# A nanobody against a DUF6950 domain-containing protein

A surface that mixes greasy side chains with exposed backbone poses a chemical problem: covering it sheds water, but any polar group buried along the way needs a new hydrogen-bond partner. The site considered here, a stretch mostly of helix and loop on a DUF6950 domain-containing protein from Hyphomicrobiales, posed that problem to a nanobody (VHH).

Target sequence: MLTRLPNWRRRYEAAIDEIKSRPFTWYDHDCGRGLAVRLVLALTGVDLGAHYPDRYDDALGAARVLRAYGFPNLGELVATLLPVIHPSRAEIGDIAAIVVDSPVGHALGVVNGERIFVLTETGIGTVDLLDAAMCFKVG

Starting nanobody: QLQLVESGGGLVQAGGSLRLSCTASGSADTMGWFRQGPGKEREFVAVIRVETGSTYYVDSVKGRFTISRDNAKNTLYLQMNSLKSEDTAVYYCAAFNILSRSLYIYWGKGTRVTVSS

Structure prediction before any mutation:
């Protein structure tokens, strides 16, 4: 069970600033490990990526690793780790899955009000919260 | 360390039903079912959050499978209805725990389900 740390708002802001300062790289700084795992670690102290260590260096490699863990799409892996909620119930710091045309099926983002911050190969972007396919409660 | 023991597998005709059980030796934050069909990789089926009872299913089983839990018995269930030949697999119980800020994942040994035409 995840519980947010008492100072999670400051941790959230610091983590977002750190994430924005680094360029996208597969595995080390992508939407899964660089954004979602990093944000959950900042807010809760829990490293959800610890059991998913296999490396990849492009989208096809990421999809191959995801399939080997047992999941057709990235959002389904996250659904085993965090409670699924409707986007209308998501709060700042919760994780979102957005349908994308990629071999992993979803991009992950973090909810920030009515927008979702997403980390893509071209950097940080935003998506409307209600365009998310599903959201995941963090604490 | 958490022990998981599955039961309830067997041979069933297409269109039939089967209920799987998984008894856990202790509590978990999330419990779920995975399956591995002949010549396939293991795949996610369904999960339930122990505290809240909220559930999530892979699309291929929605409306046919129901995951549930008896909290008093530490027992997880998977009710499988309208079974199809593609549901043939070894079904594994899994448990997900967060202890001292570490995630732990536990697996049962599996129970075999065969769906015949």
């Amino acid at each position: 069970m995840l519980t947010r740390l008492p100072n999670w708002r400051r941790r959230y802001e610091a983590a977002i600033d750190e994430i924005k300062s680094r360029p996208f790289t597969w595995y080390d700084h992508d939407c899964g490990r660089g954004l979602a795992v990093r944000l959950v670690l900042a807010l809760t102290g829990v490293d959800l990526g610890a059991h998913y260590p296999d490396r990849y260096d492009d989208a096809l490699g990421a999809a191959r690793v995801l399939r080997a863990y047992g999941f057709p799409n990235l959002g389904e892996l996250v659904a085993t780790l965090l409670p699924v909620i409707h986007p209308s119930r998501a709060e700042i710091g919760d994780i979102a899955a957005i349908v994308v045309d990629s071999p992993v099926g979803h991009a992950l983002g973090v909810v920030n009000g009515e927008r979702i911050f997403v980390l893509t190969e071209t950097g940080i972007g935003t998506v409307d919260l209600l365009d998310a396919a599903m959201c995941f409660k963090v604490g | 360390q958490l022990q998981l023991v599955e039961s309830g597998g067997g041979l069933v005709q297409a269109g039939g039903s089967l209920r799987l059980s998984c008894t856990a030796s202790g509590s978990a934050d999330t419990m779920g079912w995975f399956r591995q069909g002949p010549g396939k990789e293991r795949e996610f089926v369904a999960v339930i959050r122990v505290e809240t009872g909220s559930t999530y299913y892979v699309d291929s089983v929605k409306g046919r499978f129901t995951i549930s839990r008896d909290n008093a018995k530490n027992t997880l269930y998977l009710q499988m209805n309208s079974l199809k030949s593609e549901d043939t697999a070894v079904y594994y119980c899994a448990a997900f725990n967060i202890l001292s800020r570490s995630l732990y994942i536990y697996w049962g040994k599996g129970t075999r389900v065969t769906v015949s035409s």

All structures were computed, and each change in binding reflects how a prediction model judged the variant's interface, with nothing measured. Each step edited the best design so far, called the parent. Residues are numbered sequentially along each chain, without an antibody numbering scheme, and edits always refer to the binder.

## Around the target's N-terminus

In step 1, the binder with Glu51→Ile was predicted to bind about as avidly as the parent. The glutamate had only grazed target Met1, and isoleucine did the same. With so little contact, trading a charge for a hydrocarbon apparently mattered little, and the parent was retained.

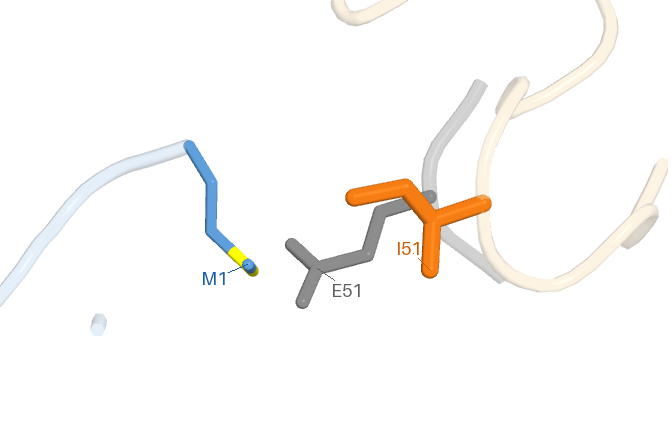
Glu51→Ile beside target Met1, with the old side chain in gray, the new one in orange and the target in blue. The close-ups each come from a single predicted structure, whose polar contacts are dashed; some don't hold up in repeat predictions, and the text doesn't count them.

In step 2, incorporating Asp29→Tyr boosted predicted affinity. Aspartate had hydrogen-bonded to the backbone of target Met1. Tyrosine instead lay against target Met1, Leu2 and Leu81 and hydrogen-bonded to the Leu81 backbone. It probably suited this spot because its ring could cover nonpolar side chains while its hydroxyl could satisfy a backbone group.

Nearby, binder Arg49 gained packing and a hydrogen bond at target Thr80, and binder Glu51 settled against target Met1, although binder Leu103 lost its hold on target His51. This variant became the parent.

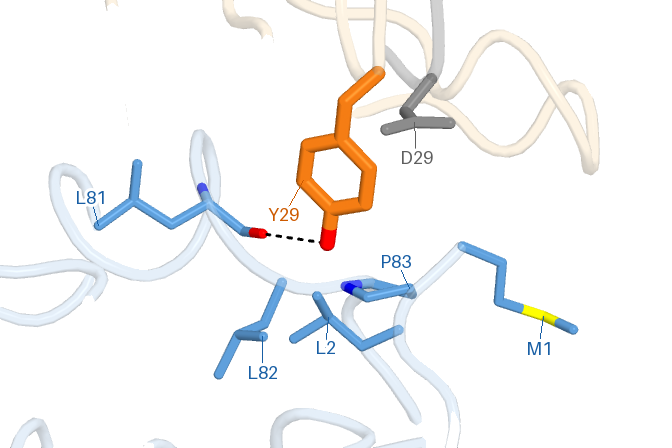
Asp29→Tyr with target Met1, Leu2, Leu81, Leu82 and Pro83.

Step 3 combined Arg49→Asn with Ile105→Leu, and their modelled effect was to leave binding about as it was. Arginine had touched target Thr80 and hydrogen-bonded to the backbone of Ala79, Thr80 and Leu82, whereas the shorter asparagine rested on Pro83. Isoleucine had covered target His51 and Tyr52, but leucine only brushed His51. New contacts, from binder Phe44 to target Glu76 and from binder Ser54 to target Pro83 and Val84, may have offset these losses. Neither edit was kept.

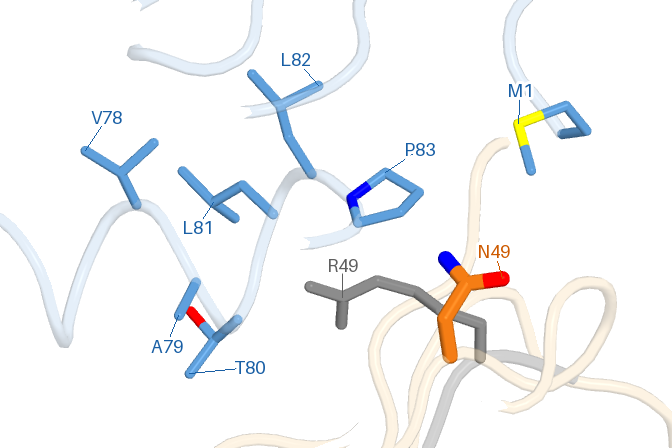
Arg49→Asn with target Met1 and the stretch from Val78 to Pro83.

In step 4, the binder with Glu51→Phe was expected to bind less avidly than the parent. Both side chains lay against target Met1, so the ring found no new partner, and binder Ile98 lost contact with target Leu2. The extra bulk may have disturbed the fit around the N-terminus, though the contacts gave no firm explanation. Glu51 stayed.

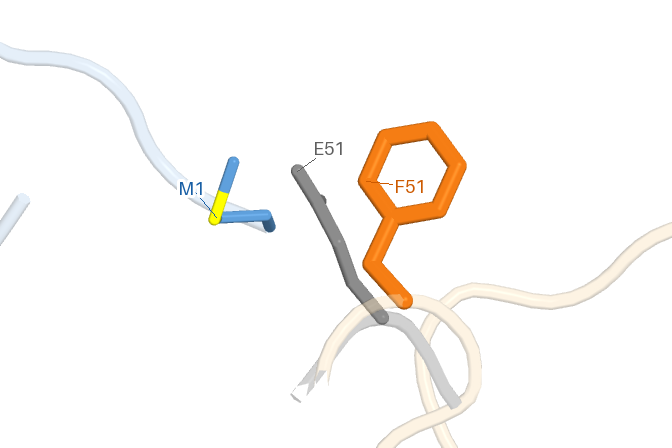
Glu51→Phe beside target Met1.

In step 5, incorporating Glu51→Val and Leu103→His sharply reduced predicted affinity. In the parent, Glu51 touched target Met1, while Leu103 leaned on target Leu48 and paired its backbone with that of Asp47. The variant could not be placed reliably on the target, so its contacts were unknown. A polar histidine may have been a poor neighbour for Leu48, but the effects of the two edits could not be separated, and both were dropped.

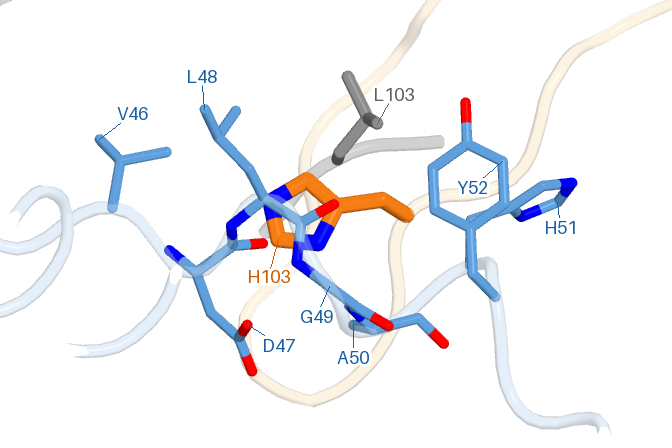
Leu103→His, laid onto the parent's pose, with target residues Val46 through Tyr52.

Step 6 made the edit Tyr29→Leu, whose computed effect was to weaken binding greatly. Leucine scarcely reached target Met1, giving up tyrosine's packing against Met1, Leu2 and Leu81 and its hydrogen bond to the Leu81 backbone. Binder Arg49 also stopped packing against target Thr80, and a restored hydrogen bond between binder Leu103 and target His51 did not compensate. Being hydrophobic therefore seemed insufficient at position 29 without tyrosine's reach, flat ring or hydroxyl. The parent stood.

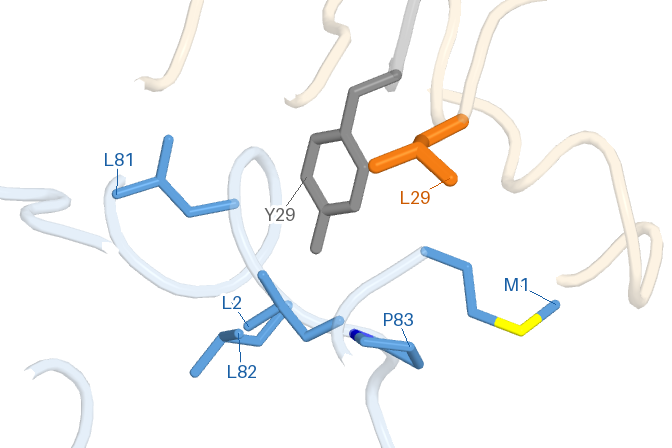
Tyr29→Leu with target Met1, Leu2 and Leu81 through Pro83.

## The target's Gly45 loop and the helix ending at Leu81

In step 7, the binder with Arg49→Gln and Arg101→Asn was predicted to bind more avidly than the parent. Glutamine gave up arginine's hydrogen bonds to the backbone at the end of the target helix and rested on target Pro83. Asn101 preserved the contact with target Gly45 and the backbone pairing with Asp47, and added packing against Val46. Binder Phe44 reached target Glu76 and binder Leu103 reached target Tyr52, while binder Ile98 left target Leu2.

Long, charged arginines are costly to immobilize and strip of water, so compact amides may have fitted more cheaply. Neither edit could be credited alone, and both passed into the new parent.

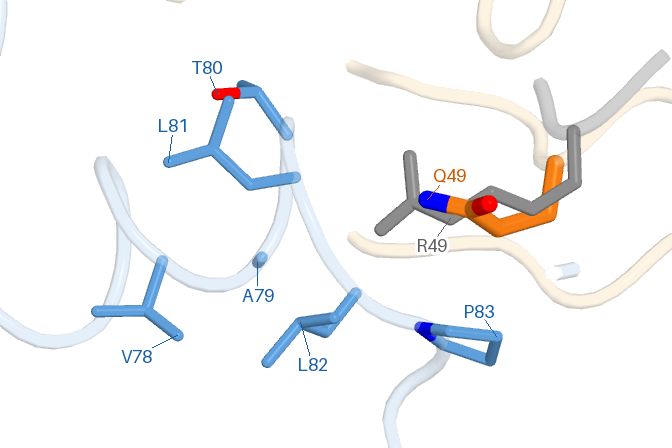
Arg49→Gln with target residues Val78 through Pro83.

In step 8, incorporating Tyr29→Asp cut modelled affinity steeply. Aspartate resumed its hydrogen bond to the backbone of target Met1 but replaced none of the ring's packing. Binder Glu51 lost its own hydrogen bond to that backbone, binder Phe96 left target Leu81, and binder Asn101 lost its pairing with target Asp47. Gains elsewhere, including a hydrogen bond from binder Tyr56 to target Glu76, fell short. Such scattered losses suggested that Tyr29 also helped seat other binder residues, and it was retained.

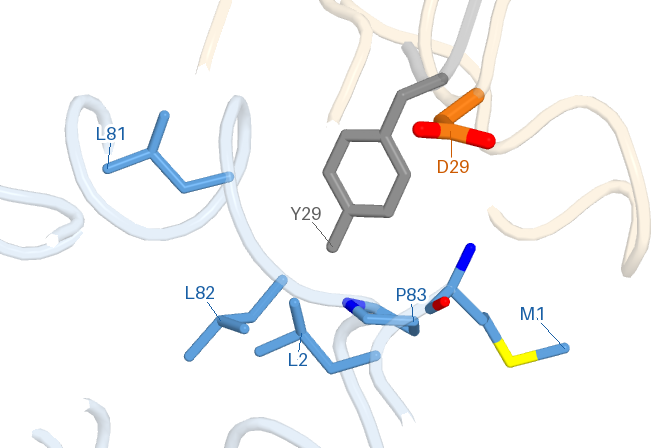
Tyr29→Asp with target Met1, Leu2 and Leu81 through Pro83.

Step 9 paired Tyr29→Leu with Asn101→Asp, and their predicted effect was to weaken binding severely. Leucine merely skimmed target Met1 and Leu81, where tyrosine had been well seated. Aspartate made only glancing contact with target Gly45, Val46 and Asp47, losing asparagine's packing and backbone pairing. Repulsion from Asp47 was plausible, but Tyr29→Leu had already been very costly alone, so the aspartate's share remained uncertain. Both edits were discarded.

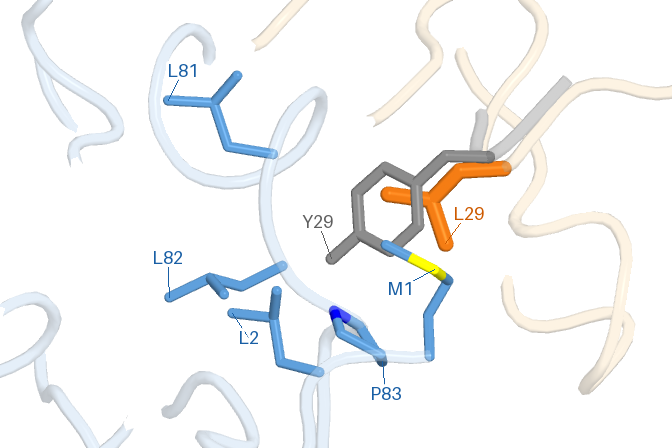
Tyr29→Leu beside target Met1, Leu2, Leu81, Leu82 and Pro83.

In step 10, the binder with Thr30→Ser was expected to bind more avidly than the parent. Both residues hydrogen-bonded to the backbone of target Thr80, so the edit removed a methyl group while preserving the polar contact. Binder Gln49 also gained a hydrogen bond to the backbone of target Ala79. Carbonyls at the end of a helix often lack partners within it, and the smaller serine may have let the binder approach them more comfortably. Ser30 was carried forward.

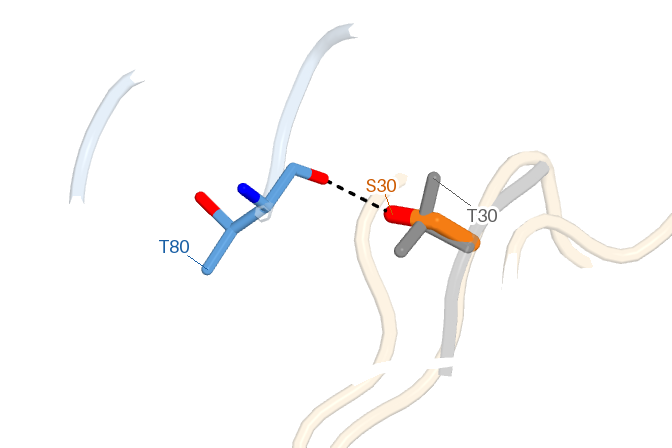
Thr30→Ser beside target Thr80.

In step 11, incorporating Phe96→Asn and Asn101→Ile greatly lowered computed affinity. Phenylalanine had covered target Thr80 and Leu81, whereas asparagine offered only a hydrogen bond to the Thr80 backbone. Ile101 kept the backbone pairing with target Asp47 but lost the packing against Gly45 and Val46. The binder shifted on the target, and its Leu103 parted from target Tyr52. Losing the aromatic cover was a likely contributor, though neither edit was tested alone. The parent was unchanged.

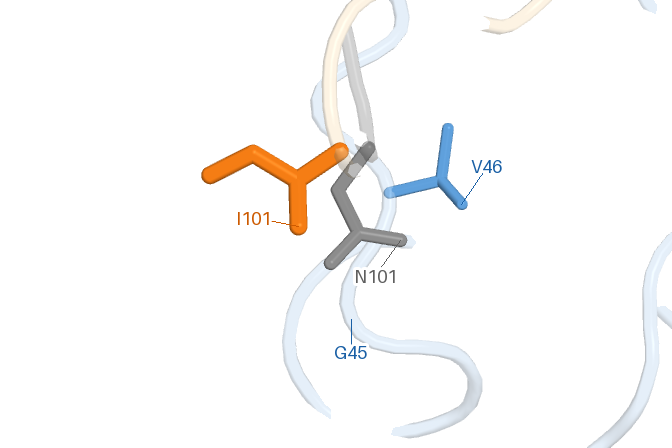
Asn101→Ile with target Gly45 and Val46.

Step 12 joined Tyr29→Gly to Asn101→Ser, and their modelled effect was to make binding far weaker. Glycine, having no side chain, kept no lasting contact where tyrosine had bridged target Met1, Leu2 and Leu81. Serine only grazed the target loop from Gly45 to Asp47, which asparagine had held, and binder Leu103 and Ile105 both came away from target Tyr52. Given the earlier steps, the missing tyrosine could have explained much of the loss. Neither edit was adopted.

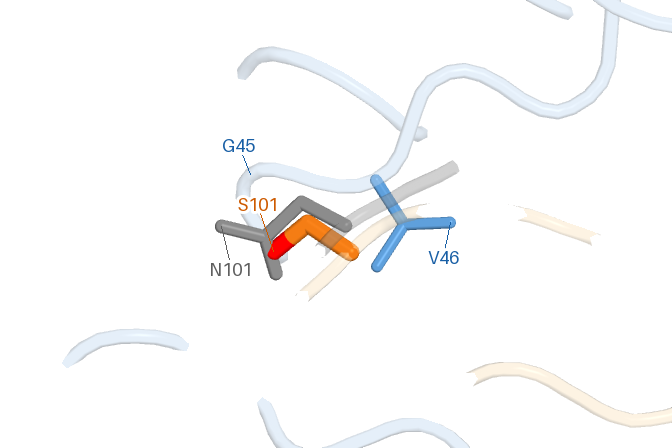
Asn101→Ser with target Gly45 and Val46.

## The surface around target Pro83

In step 13, the binder with Ser30→Lys and Gln49→Leu was predicted to bind far less avidly than the parent. Ser30 had hydrogen-bonded to the backbone of target Thr80, and Gln49 to that of target Ala79 while lying against Leu82 and Pro83. No dependable bound arrangement emerged for the variant. A long, charged lysine may not have fitted where serine sat, but there were no new contacts to confirm this or to clear the leucine. Both edits were set aside.

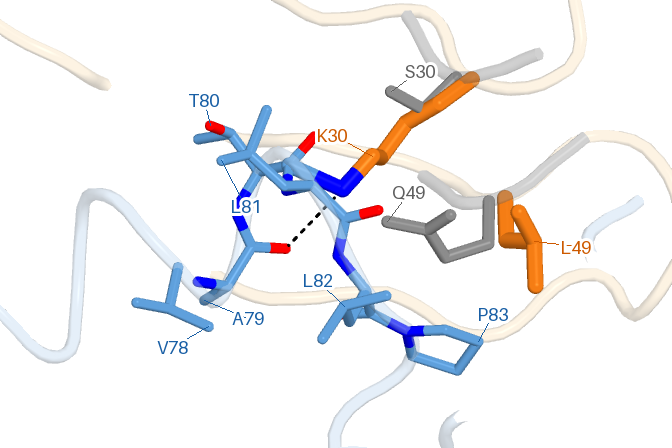
Gln49→Leu and Ser30→Lys with target residues Val78 through Pro83.

In step 14, incorporating Gln49→Met did not appreciably alter predicted affinity. Methionine lost the hydrogen bond to target Ala79 but extended the packing from Leu82 and Pro83 to Thr80 and Leu81 as well. A broader nonpolar contact apparently made up for the polar one, showing how different chemistries can serve at one position. The parent kept Gln49.

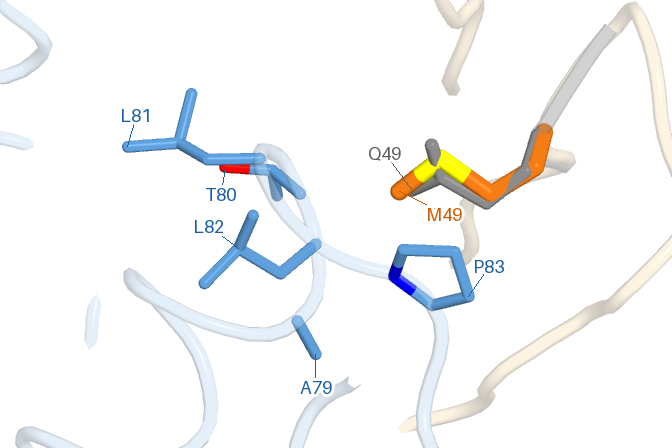
Gln49→Met with target residues Ala79 through Pro83.

Step 15 made the edit Tyr56→Ser, whose expected effect was to weaken binding. Tyrosine had spread across target Glu76, Ala79, Val84 and Met134, while serine hardly reached Ala79. Binder Val47, Thr52 and Ser54 picked up contacts nearby, but binder Asn101 lost its pairing with target Asp47 and binder Ile105 left target Tyr52. This broad patch probably needed a large side chain to cover it, and Tyr56 stayed.

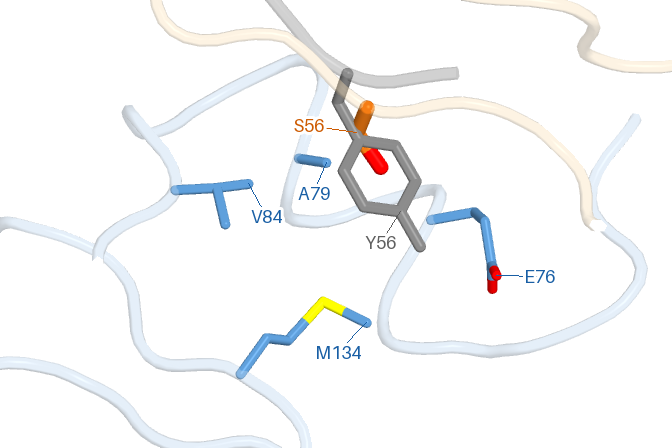
Tyr56→Ser with target Glu76, Ala79, Val84 and Met134.

## The interface as a whole

The best design was the parent established in step 10, carrying Asp29→Tyr, Thr30→Ser, Arg49→Gln and Arg101→Asn. Its predicted binding was far better than that of the starting nanobody, and its interface was modelled with confidence.

Final nanobody: QLQLVESGGGLVQAGGSLRLSCTASGSAYSMGWFRQGPGKEREFVAVIQVETGSTYYVDSVKGRFTISRDNAKNTLYLQMNSLKSEDTAVYYCAAFNILSNSLYIYWGKGTRVTVSS

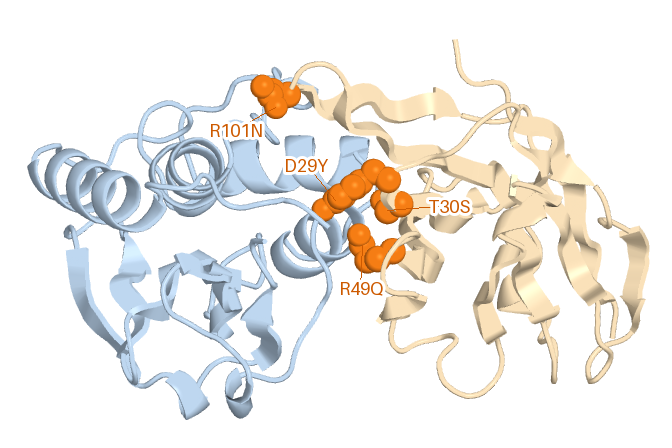
The final complex, with the target in pale blue, the binder in pale orange and the side chains that differ from the start as orange spheres.

The predictions favored a binder that laid aromatic rings over the target's nonpolar patches and offered compact polar groups to its backbone. The clearest preference was for tyrosine at binder position 29, bridging target Met1, Leu2 and Leu81. Binder Tyr56 was preferred to serine over the Val84 and Met134 patch, and serine to threonine at position 30, beside target Thr80.

Support for binder Phe96 on the helix, and for Asn101 and Leu103 along the target loop, came only from paired edits. Binder Phe34 and Phe44 covered target Phe71 but were never varied. Position 49 was more forgiving, with glutamine and methionine faring about equally.

The predictions argued against replacing Tyr29 with a smaller aliphatic or acidic residue, shrinking Tyr56, or putting a bulky ring at position 51. More tentatively, they disfavored a long, charged side chain at position 30 and polar replacements for Phe96 or Leu103.